Fitting an antibody to a DUF3081 domain-containing protein

The antibody Fv followed here covers a patch of beta strands and adjoining loops on its target, a DUF3081 domain-containing protein. The surface mixes hydrophobic side chains with histidines and acidic residues. All structures and outcomes are computed, so better and worse reflect predictions about the interface, not measured affinities.

Target sequence: MKHTLLRIANELNELILHSDARIECQFARHNDETFTVYLLHFDDRYELCISHLSISTNYSDEEAQEIYEQMKRVIAGEELINE

Starting antibody: VH: EVQLVESGGGLVQPGGSLRLSCAASGFTSNNYVMHWVRQAPGKGLEWVASINLGDLITYYADSVKGRFTISADTSKNTAYLQMNSLRAEDTAVYYCARTRARPVPKTTDPGNYWGQGTLVTVSS VL: DIQMTQSPSSLSASVGDRVTITCRASQSLATDLAWYQQKPGKAPKLLIYSATRLASGVPSRFSGSRSGTDFTLTISSLQPEDFATYYCQQYDYLSARLTFGQGTKVEIK

Co-folded model of the target and the binder:
């Protein structure tokens, strides 16, 4: 999962470079074994003008892929982050 | 309608252990975080621990690290607090609470819910 | 380290008074701030979320405001049922931490 997460983070940064959306990507260590990639989306339609999606090393490959596809749609401006 | 019900409180001797449960009704999912918050007699609210129900990452206050373990069984909509090496200063009412894991588009539902609490008394 | 400084620790007021309670964060917030009311023997009750938004069923005499890292809970005309302890609470969505102010006890004069 760590290698998959790194690949996702790099791909997100490339997508962000070509997007008009207000997006930040963060790669964070929680402890020696747990890493998380955050996608922060700044938009006035959110309650706090910001929301986020995350993928953790604790996720299965299937869960990670689903969230990554959602992240791509948010970066492309196709949707907001919803529950 | 979301309801949170704590259980497992009681009287325990110093150095003992106790396990609290927080059963949630309604739709509790990987979009939420479960928390334990305690209140010692005559004192304010103190955060104890949190667990993100999506990635199961846990967070602890410094006062309980190494002694307490938060966990969850998402299939049962239940969070747990395992309390080991209990001390007199751990005496408190323990509340569970649920918050959203992330901000959402503007809504009238705040997403914050609390249980009614369970009393833990650590005394010889 | 996120710390909440709440003031005053207690106050005495009469029914009908305007009451103001303040909470200051040690850092700029891009996170949820909430205000809670607690009566003896009861769980905290949510009054305000997102710094300024009234929770469902909360009377309109309660309001919240923000200026930078300063947050204010105002009760425009104190009622007998408002005598309680009030807490501010910060929730950081990225670290999943809750931080509480030390509380303000509002007593009847």
């Amino acid at each position: 999962m760590k290698h998959t997460l790194l690949r996702i983070a790099n791909e997100l940064n490339e997508l962000i470079l070509h997007s008009d959306a207000r997006i930040e990507c963060q790669f964070a260590r929680h402890n020696d074994e747990t890493f998380t990639v955050y996608l922060l989306h700044f938009d006035d339609r959110y309650e706090l003008c910001i929301s986020h999606l995350s993928i953790s090393t604790n996720y299965s490959d299937e869960e990670a892929q689903e969230i990554y596809e959602q992240m791509k749609r948010v970066i492309a401006g196709e949707e907001l982050i919803n529950e | 309608e979301v309801q949170l019900v704590e259980s497992g409180g009681g009287l325990v001797q110093p150095g003992g252990s106790l396990r609290l449960s927080c059963a949630a009704s309604g739709f509790t999912s990987n979009n939420y975080v479960m928390h334990w918050v305690r209140q010692a007699p005559g004192k304010g609210l103190e955060w104890v621990a949190s667990i993100n129900l999506g990635d199961l990452i846990t967070y602890y206050a410094d006062s309980v690290k190494g002694r307490f373990t938060i966990s969850a069984d998402t299939s049962k909509n239940t969070a747990y607090l395992q309390m080991n090496s209990l001390r007199a200063e751990d005496t408190a009412v323990y509340y569970c609470a649920r918050t959203r894991a992330r901000p959402v588009p503007k809504t009238t539902d705040p997403g914050n819910y609390w249980g009614q609490g369970t009393l833990v008394t650590v005394s010889s | 380290d996120i710390q909440m400084t709440q003031s005053p620790s207690s106050l005495s007021a009469s029914v009908g008074d305007r009451v103001t309670i303040t909470c200051r964060a040690s850092q700029s917030l891009a996170t949820d701030l909430a205000w809670y009311q607690q009566k003896p023997g009861k769980a905290p009750k949510l009054l305000i979320y997102s710094a300024t938004r009234l929770a469902s069923g909360v009377p309109s005499r309660f309001s919240g405001s923000r200026s930078g890292t300063d947050f204010t809970l105002t009760i425009s005309s104190l009622q007998p049922e408002d005598f309680a302890t009030y807490y501010c609470q910060q929730y950081d969505y990225l670290s999943a931490r809750l931080t509480f102010g030390q509380g303000t006890k509002v007593e009847i004069k």

Numbering is sequential along each chain, and residues without a heavy-chain or light-chain label belong to the target. At the start, CDR-H2 lies against His30, Thr34 and Ser56, CDR-H3 follows the stretch from Arg45 to His52, and the light chain meets Tyr38, Glu47, Leu48 and His52. Each mutant is made from, and compared with, the incumbent, the best design so far.

The first mutant combines heavy-chain G54K+A101N with light-chain L29R+S50Y. The original glycine grazes target Tyr59, the alanine's backbone hydrogen-bonds to His52, the leucine has no steady contact, and the serine hydrogen-bonds to Glu47. This mutant ranks far better and becomes the incumbent. The lysine rests on target Tyr59 and forms a salt bridge with Glu63, and the tyrosine covers Glu47 and Leu48, while the asparagine and arginine only brush the target. The charge pair and broader aromatic surface are plausible contributors, though neither is tested alone.

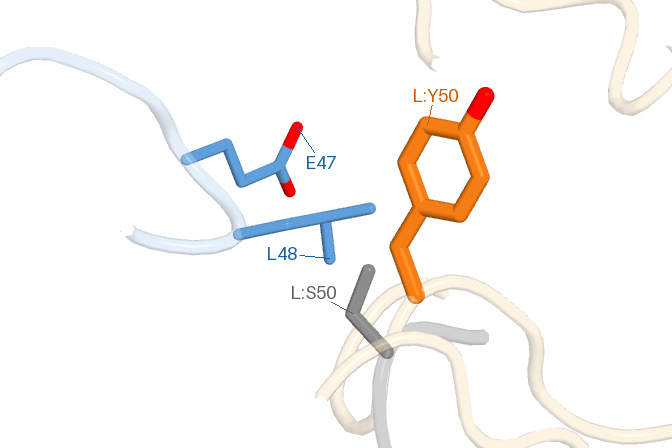
Light-chain S50Y beside Glu47 and Leu48, with the old side chain gray, the new one orange and target residues blue. Dashes in these pictures mark polar contacts in a single prediction; the text counts only contacts that most of the models share.

Light-chain Y50P+L94Y replaces that tyrosine and a leucine lying against Tyr38, Leu40 and His52. The pair is expected to hurt badly. No reliable pose emerges, so contacts cannot explain the loss, though proline may distort its loop or tyrosine may crowd the leucine's site.

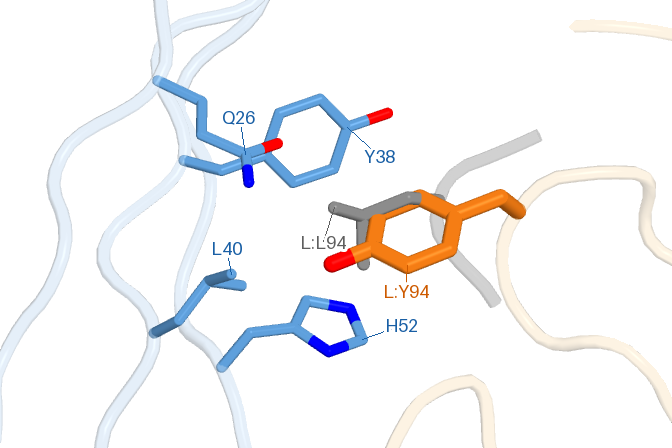
Light-chain L94Y with target Gln26, Tyr38, Leu40 and His52.

Heavy-chain K54R+D55E with light-chain Y50G+L94Y changes the same light-chain positions, the lysine paired with Glu63, and an aspartate bonded to Ser56 and Asn58. It ranks far worse. The pose shifts: arginine keeps the salt bridge, glutamate bonds to Ser54 instead, and neither new light-chain residue holds a steady contact. Lost light-chain packing is a likely cause.

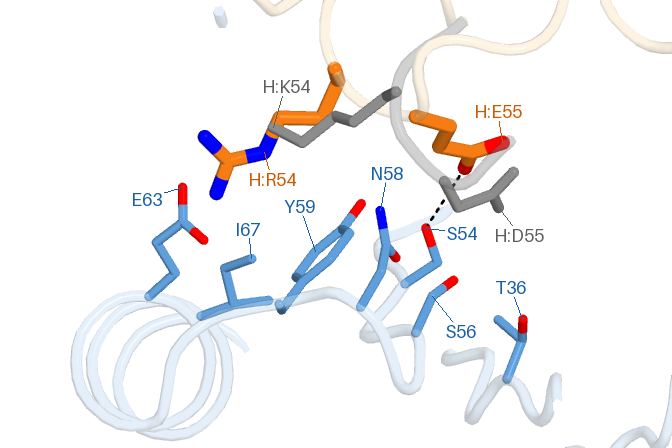
Heavy-chain K54R+D55E with target Ser54, Ser56, Asn58, Tyr59 and Glu63.

Light-chain T31D+Y50S alters a threonine that hydrogen-bonds to the Leu48 backbone and the tyrosine over Glu47 and Leu48. The result is expected to be a much weaker binder. Aspartate scarcely reaches Leu48, and serine touches only Glu47. Both mutations withdraw from the same hydrophobic side chain, which suggests that covering it matters.

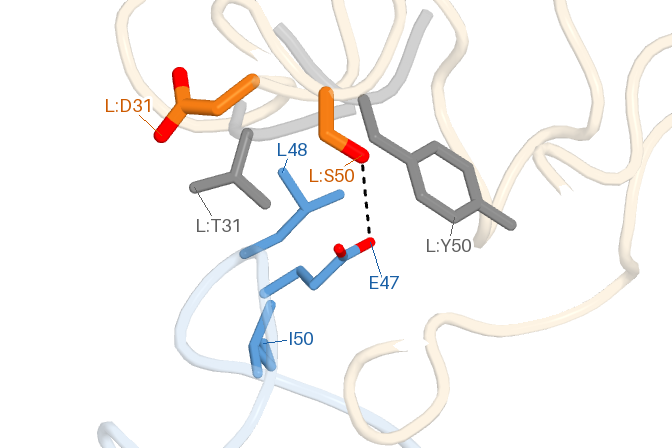
Light-chain T31D+Y50S with target Glu47, Leu48 and Ile50.

Heavy-chain N101A with light-chain R29L+Y50S+Y93F reverts the residues brushing His52 and Ile50 and the tyrosine over Leu48, and changes another tyrosine that rests on His52. This combination ranks worse. Phenylalanine reaches Leu48, but serine does not, and light-chain Thr31 and heavy-chain Asp55 lose their bonds to Leu48 and Ser56. Removing light-chain Tyr50 may again be the cost.

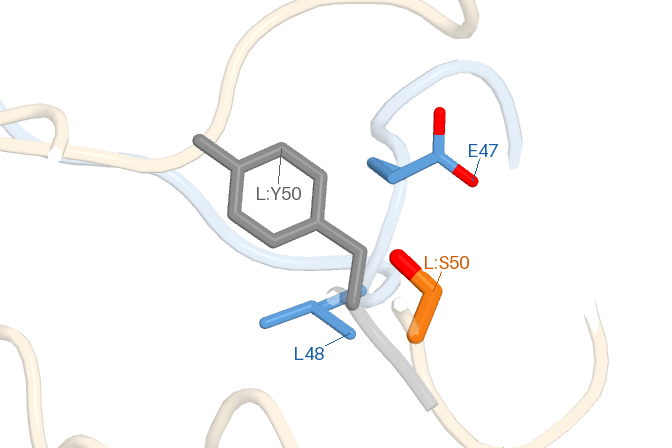
Light-chain Y50S with target Glu47 and Leu48.

Heavy-chain K106H with light-chain Y93F exchanges a lysine that skims Glu47 and the tyrosine on His52. The mutant ranks better, and both mutations are carried forward. Histidine makes no steady contact, while phenylalanine settles against Leu40, Ile50 and His52. Without its hydroxyl, the ring probably suits this largely hydrophobic patch better, although the histidine may also contribute.

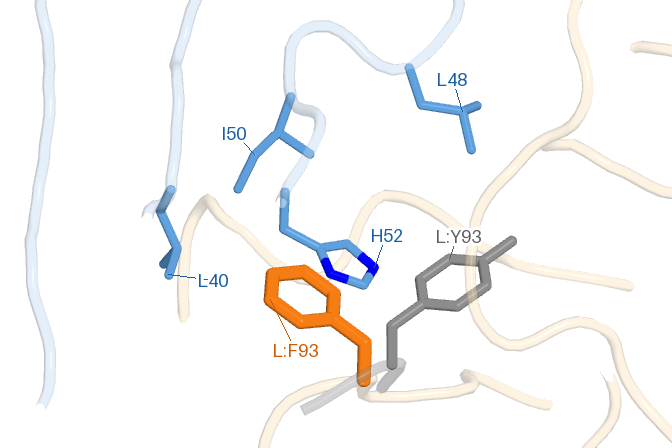
Light-chain Y93F with target Leu40, Leu48, Ile50 and His52.

Heavy-chain P105E replaces a CDR-H3 proline that has no steady contact in the incumbent. It is expected to help, and this mutant takes over as incumbent. Glutamate lies against Tyr46 and hydrogen-bonds to the Glu47 backbone. These gains apparently outweigh the repulsion expected from the nearby negative charge of Glu47.

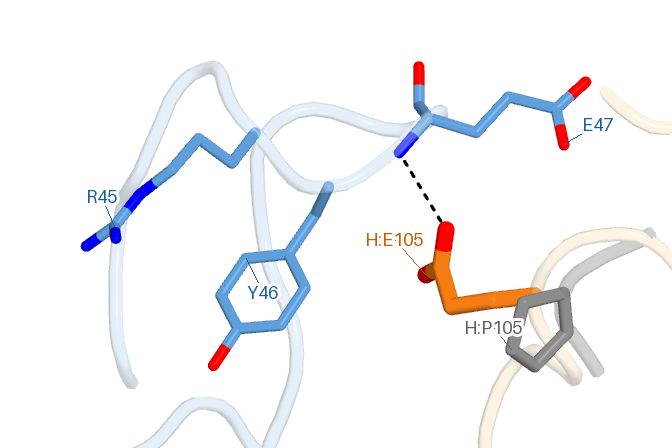
Heavy-chain P105E with target Arg45, Tyr46 and Glu47.

Heavy-chain D55L with light-chain R53I puts hydrophobic residues in place of the aspartate bonded to Ser56 and Asn58 and an arginine salt-bridged to Glu47. It ranks far worse. The pose is too uncertain to read, but neither new side chain can form hydrogen bonds or salt bridges, which may be the trouble.

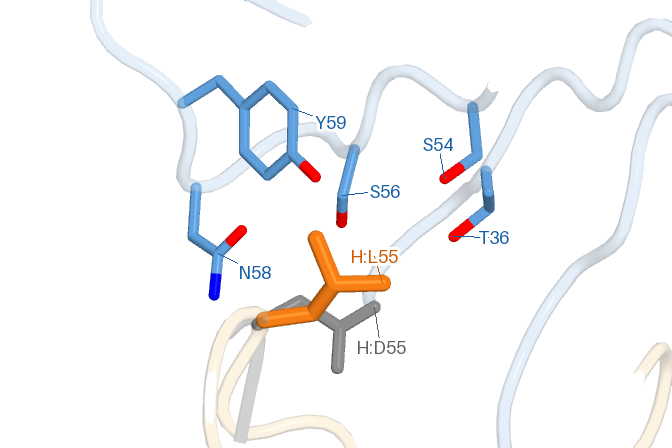
Heavy-chain D55L with target Ser54, Ser56 and Asn58.

Heavy-chain N31L with light-chain F93L changes an asparagine without steady contacts and the phenylalanine on Leu40, Ile50 and His52. A much weaker binder is expected. The heavy-chain leucine finds no partner, and the light-chain leucine keeps Leu40 and His52 but misses Ile50. It seems too small to span the patch.

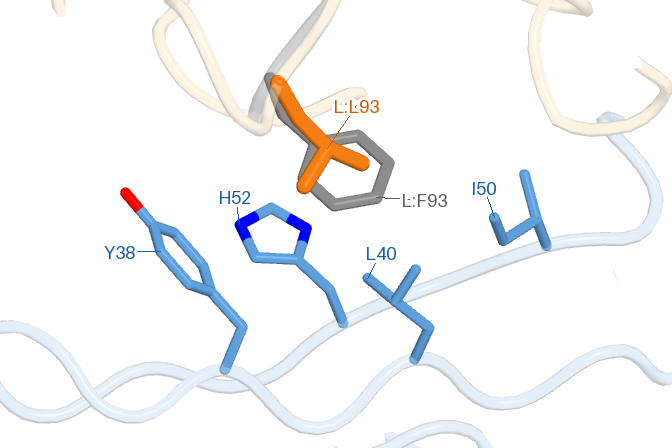
Light-chain F93L with target Tyr38, Leu40, Ile50 and His52.

Heavy-chain I57L+N101I swaps an isoleucine on His30 and Thr34 and an asparagine whose backbone now bonds to His52. The mutant ranks worse. Leucine keeps the same partners, but the bond to His52 disappears and heavy-chain Tyr59 leaves His30. Either loss could account for the decline.

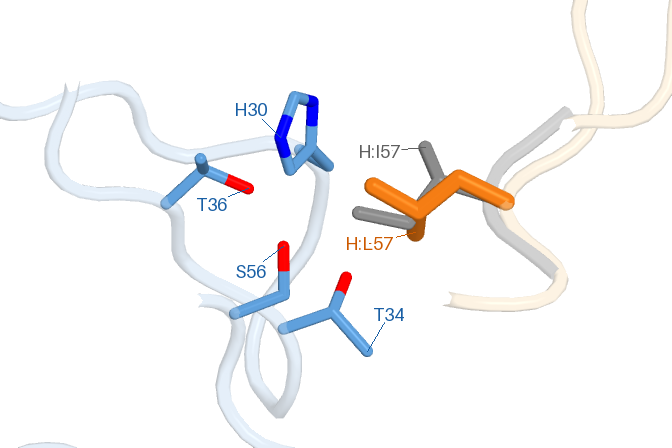
Heavy-chain I57L with target His30 and Thr34.

Heavy-chain Y59M+V104T replaces that tyrosine on His30 and a valine with no steady contact. Together they are expected to hurt greatly. Neither new residue engages the target, and heavy-chain Asn101 and Arg102 lose their hydrogen bonds to His52. Besides the missing ring, a disturbed CDR-H3 may be responsible.

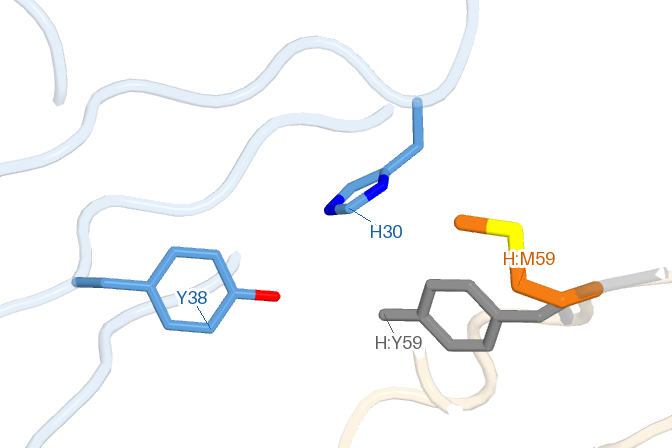
Heavy-chain Y59M with target His30 and Tyr38.

Heavy-chain K54G with light-chain T31S changes the lysine on target Tyr59 and Glu63 and the threonine on Leu48. It ranks far worse. Serine preserves the threonine's contacts, whereas glycine loses the salt bridge and most of the packing. That points to the lysine, although heavy-chain Asn101 also loses its bond to His52.

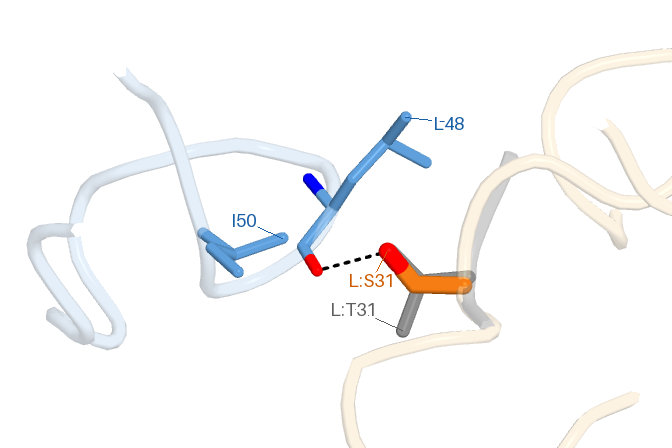
Light-chain T31S with target Leu48 and Ile50.

Light-chain F93L now comes alone, replacing the ring on Leu40, Ile50 and His52. The mutant is expected to be a much weaker binder. Leucine again misses Ile50, while heavy-chain Asn101 loses its His52 bond and heavy-chain Glu105 leaves Tyr46. This mutation alone is enough for a large loss, perhaps because the ring both fills the patch and helps seat CDR-H3.

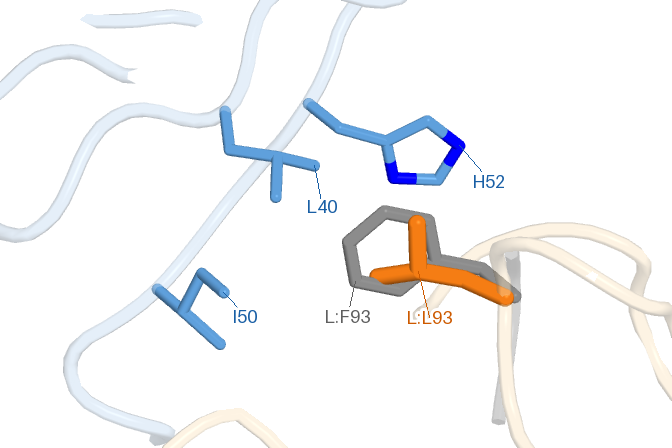
Light-chain F93L with target Leu40, Ile50 and His52.

Heavy-chain I57D with light-chain F93W puts a charge where isoleucine meets His30 and Thr34, and enlarges the same ring. It ranks far worse. Tryptophan keeps the phenylalanine's partners and aspartate bonds to His30, but the pose shifts, and CDR-H2 loses its Glu63 salt bridge and Ser56 hydrogen bond. The new polar contacts appear to be poor compensation, though either mutation could drive the shift.

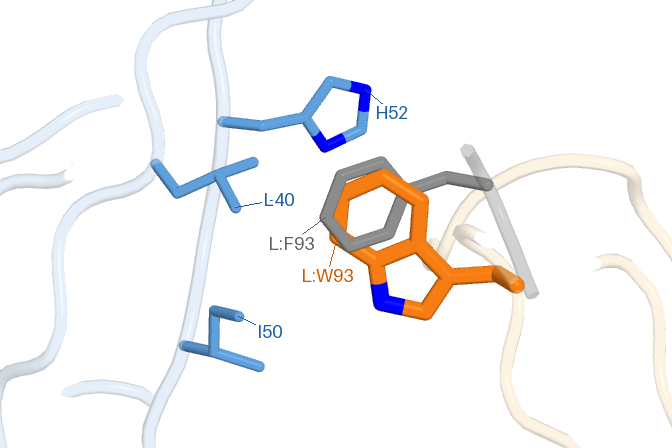
Light-chain F93W with target Leu40, Ile50 and His52.

Heavy-chain N31M with light-chain T31Y+Y50M+R53T changes the asparagine without contacts, along with the threonine, tyrosine and arginine that hold Glu47 and Leu48. The set is expected to hurt severely. The light-chain methionine still covers both residues and the new tyrosine touches Ile50, but the Leu48 backbone bond and Glu47 salt bridge are gone. Packing alone seems insufficient on this loop.

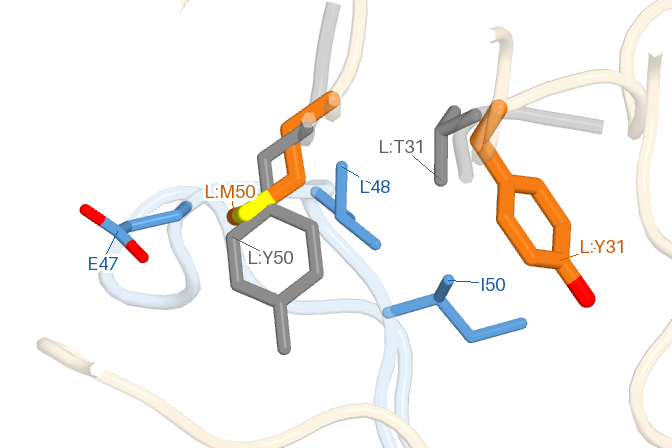
Light-chain T31Y+Y50M with target Glu47, Leu48 and Ile50.

Light-chain F93A+L94I alters the ring on Leu40, Ile50 and His52 and the neighboring leucine on Gln26, Tyr38 and Leu40. This mutant ranks far worse. Alanine retains only His52, and isoleucine gives up Gln26. CDR-L3 probably covers too little of the strands.

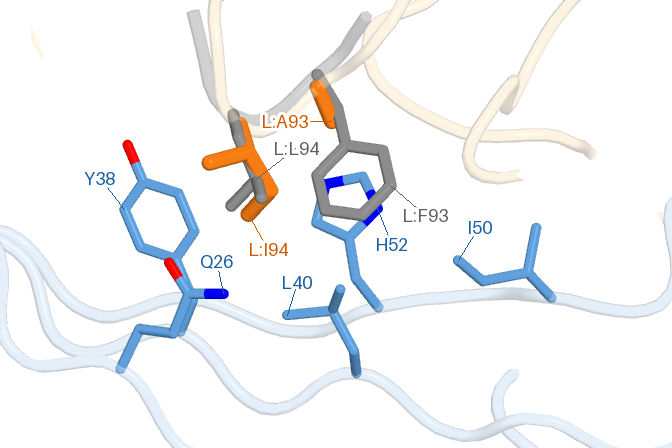
Light-chain F93A+L94I with target Gln26, Tyr38, Leu40, Ile50 and His52.

Heavy-chain K54M with light-chain T31M+D32M+F93L replaces the lysine paired with Glu63, the threonine and aspartate on Leu48, and the phenylalanine on the strands. A far weaker binder is expected. The methionines make only glancing contact, and leucine holds just Ile50. Flexible hydrophobic side chains seem unable to stand in for the specific pairings, but the blame cannot be divided.

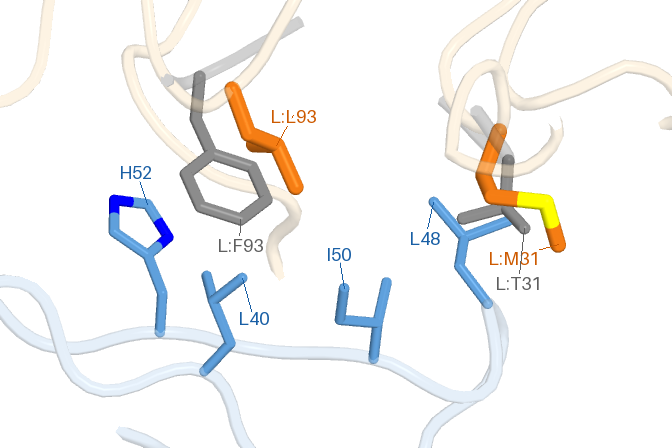
Light-chain T31M+F93L with target Leu40, Leu48, Ile50 and His52.

The best design overall carries heavy-chain G54K+A101N+P105E+K106H and light-chain L29R+S50Y+Y93F. It ranks far better than the start, and its interface is predicted with confidence.

Final antibody: VH: EVQLVESGGGLVQPGGSLRLSCAASGFTSNNYVMHWVRQAPGKGLEWVASINLKDLITYYADSVKGRFTISADTSKNTAYLQMNSLRAEDTAVYYCARTRNRPVEHTTDPGNYWGQGTLVTVSS VL: DIQMTQSPSSLSASVGDRVTITCRASQSRATDLAWYQQKPGKAPKLLIYYATRLASGVPSRFSGSRSGTDFTLTISSLQPEDFATYYCQQYDFLSARLTFGQGTKVEIK

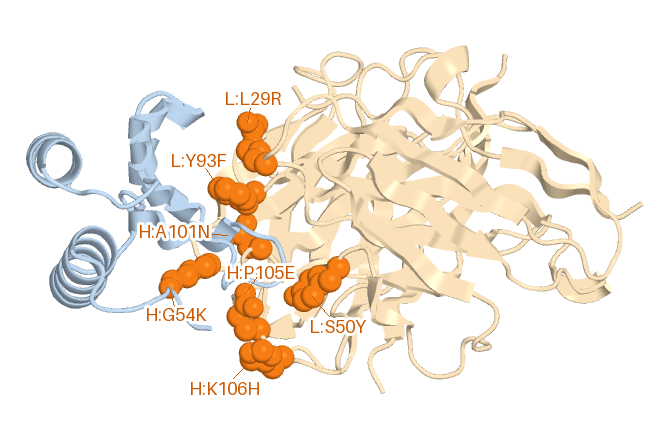
The final complex, with the target pale blue, the antibody pale orange and side chains that differ from the start as orange spheres.

Against this target, the predictions favor hydrophobic packing on the strands, flanked by well-matched polar contacts. Light-chain Phe93 should span Leu40, Ile50 and His52, with light-chain Leu94 beside it on Tyr38. The loop around Glu47 and Leu48 is best served by the ring of light-chain Tyr50, the small hydroxyl-bearing light-chain Thr31, the positive light-chain Arg53 and the backbone-binding heavy-chain Glu105. In CDR-H2, the favored set is heavy-chain Lys54 for the charge of Glu63, heavy-chain Asp55 for bonding to Ser56, and heavy-chain Ile57 and heavy-chain Tyr59 for packing on His30.

The predictions disfavor shrinking either light-chain ring, replacing the polar anchors with hydrophobic residues, and disturbing the CDR-H3 hydrogen bonds to His52. Only the preferences for glutamate over proline at heavy-chain position 105 and phenylalanine over leucine at light-chain position 93 rest on single mutations; the others are inferred from mutations made together.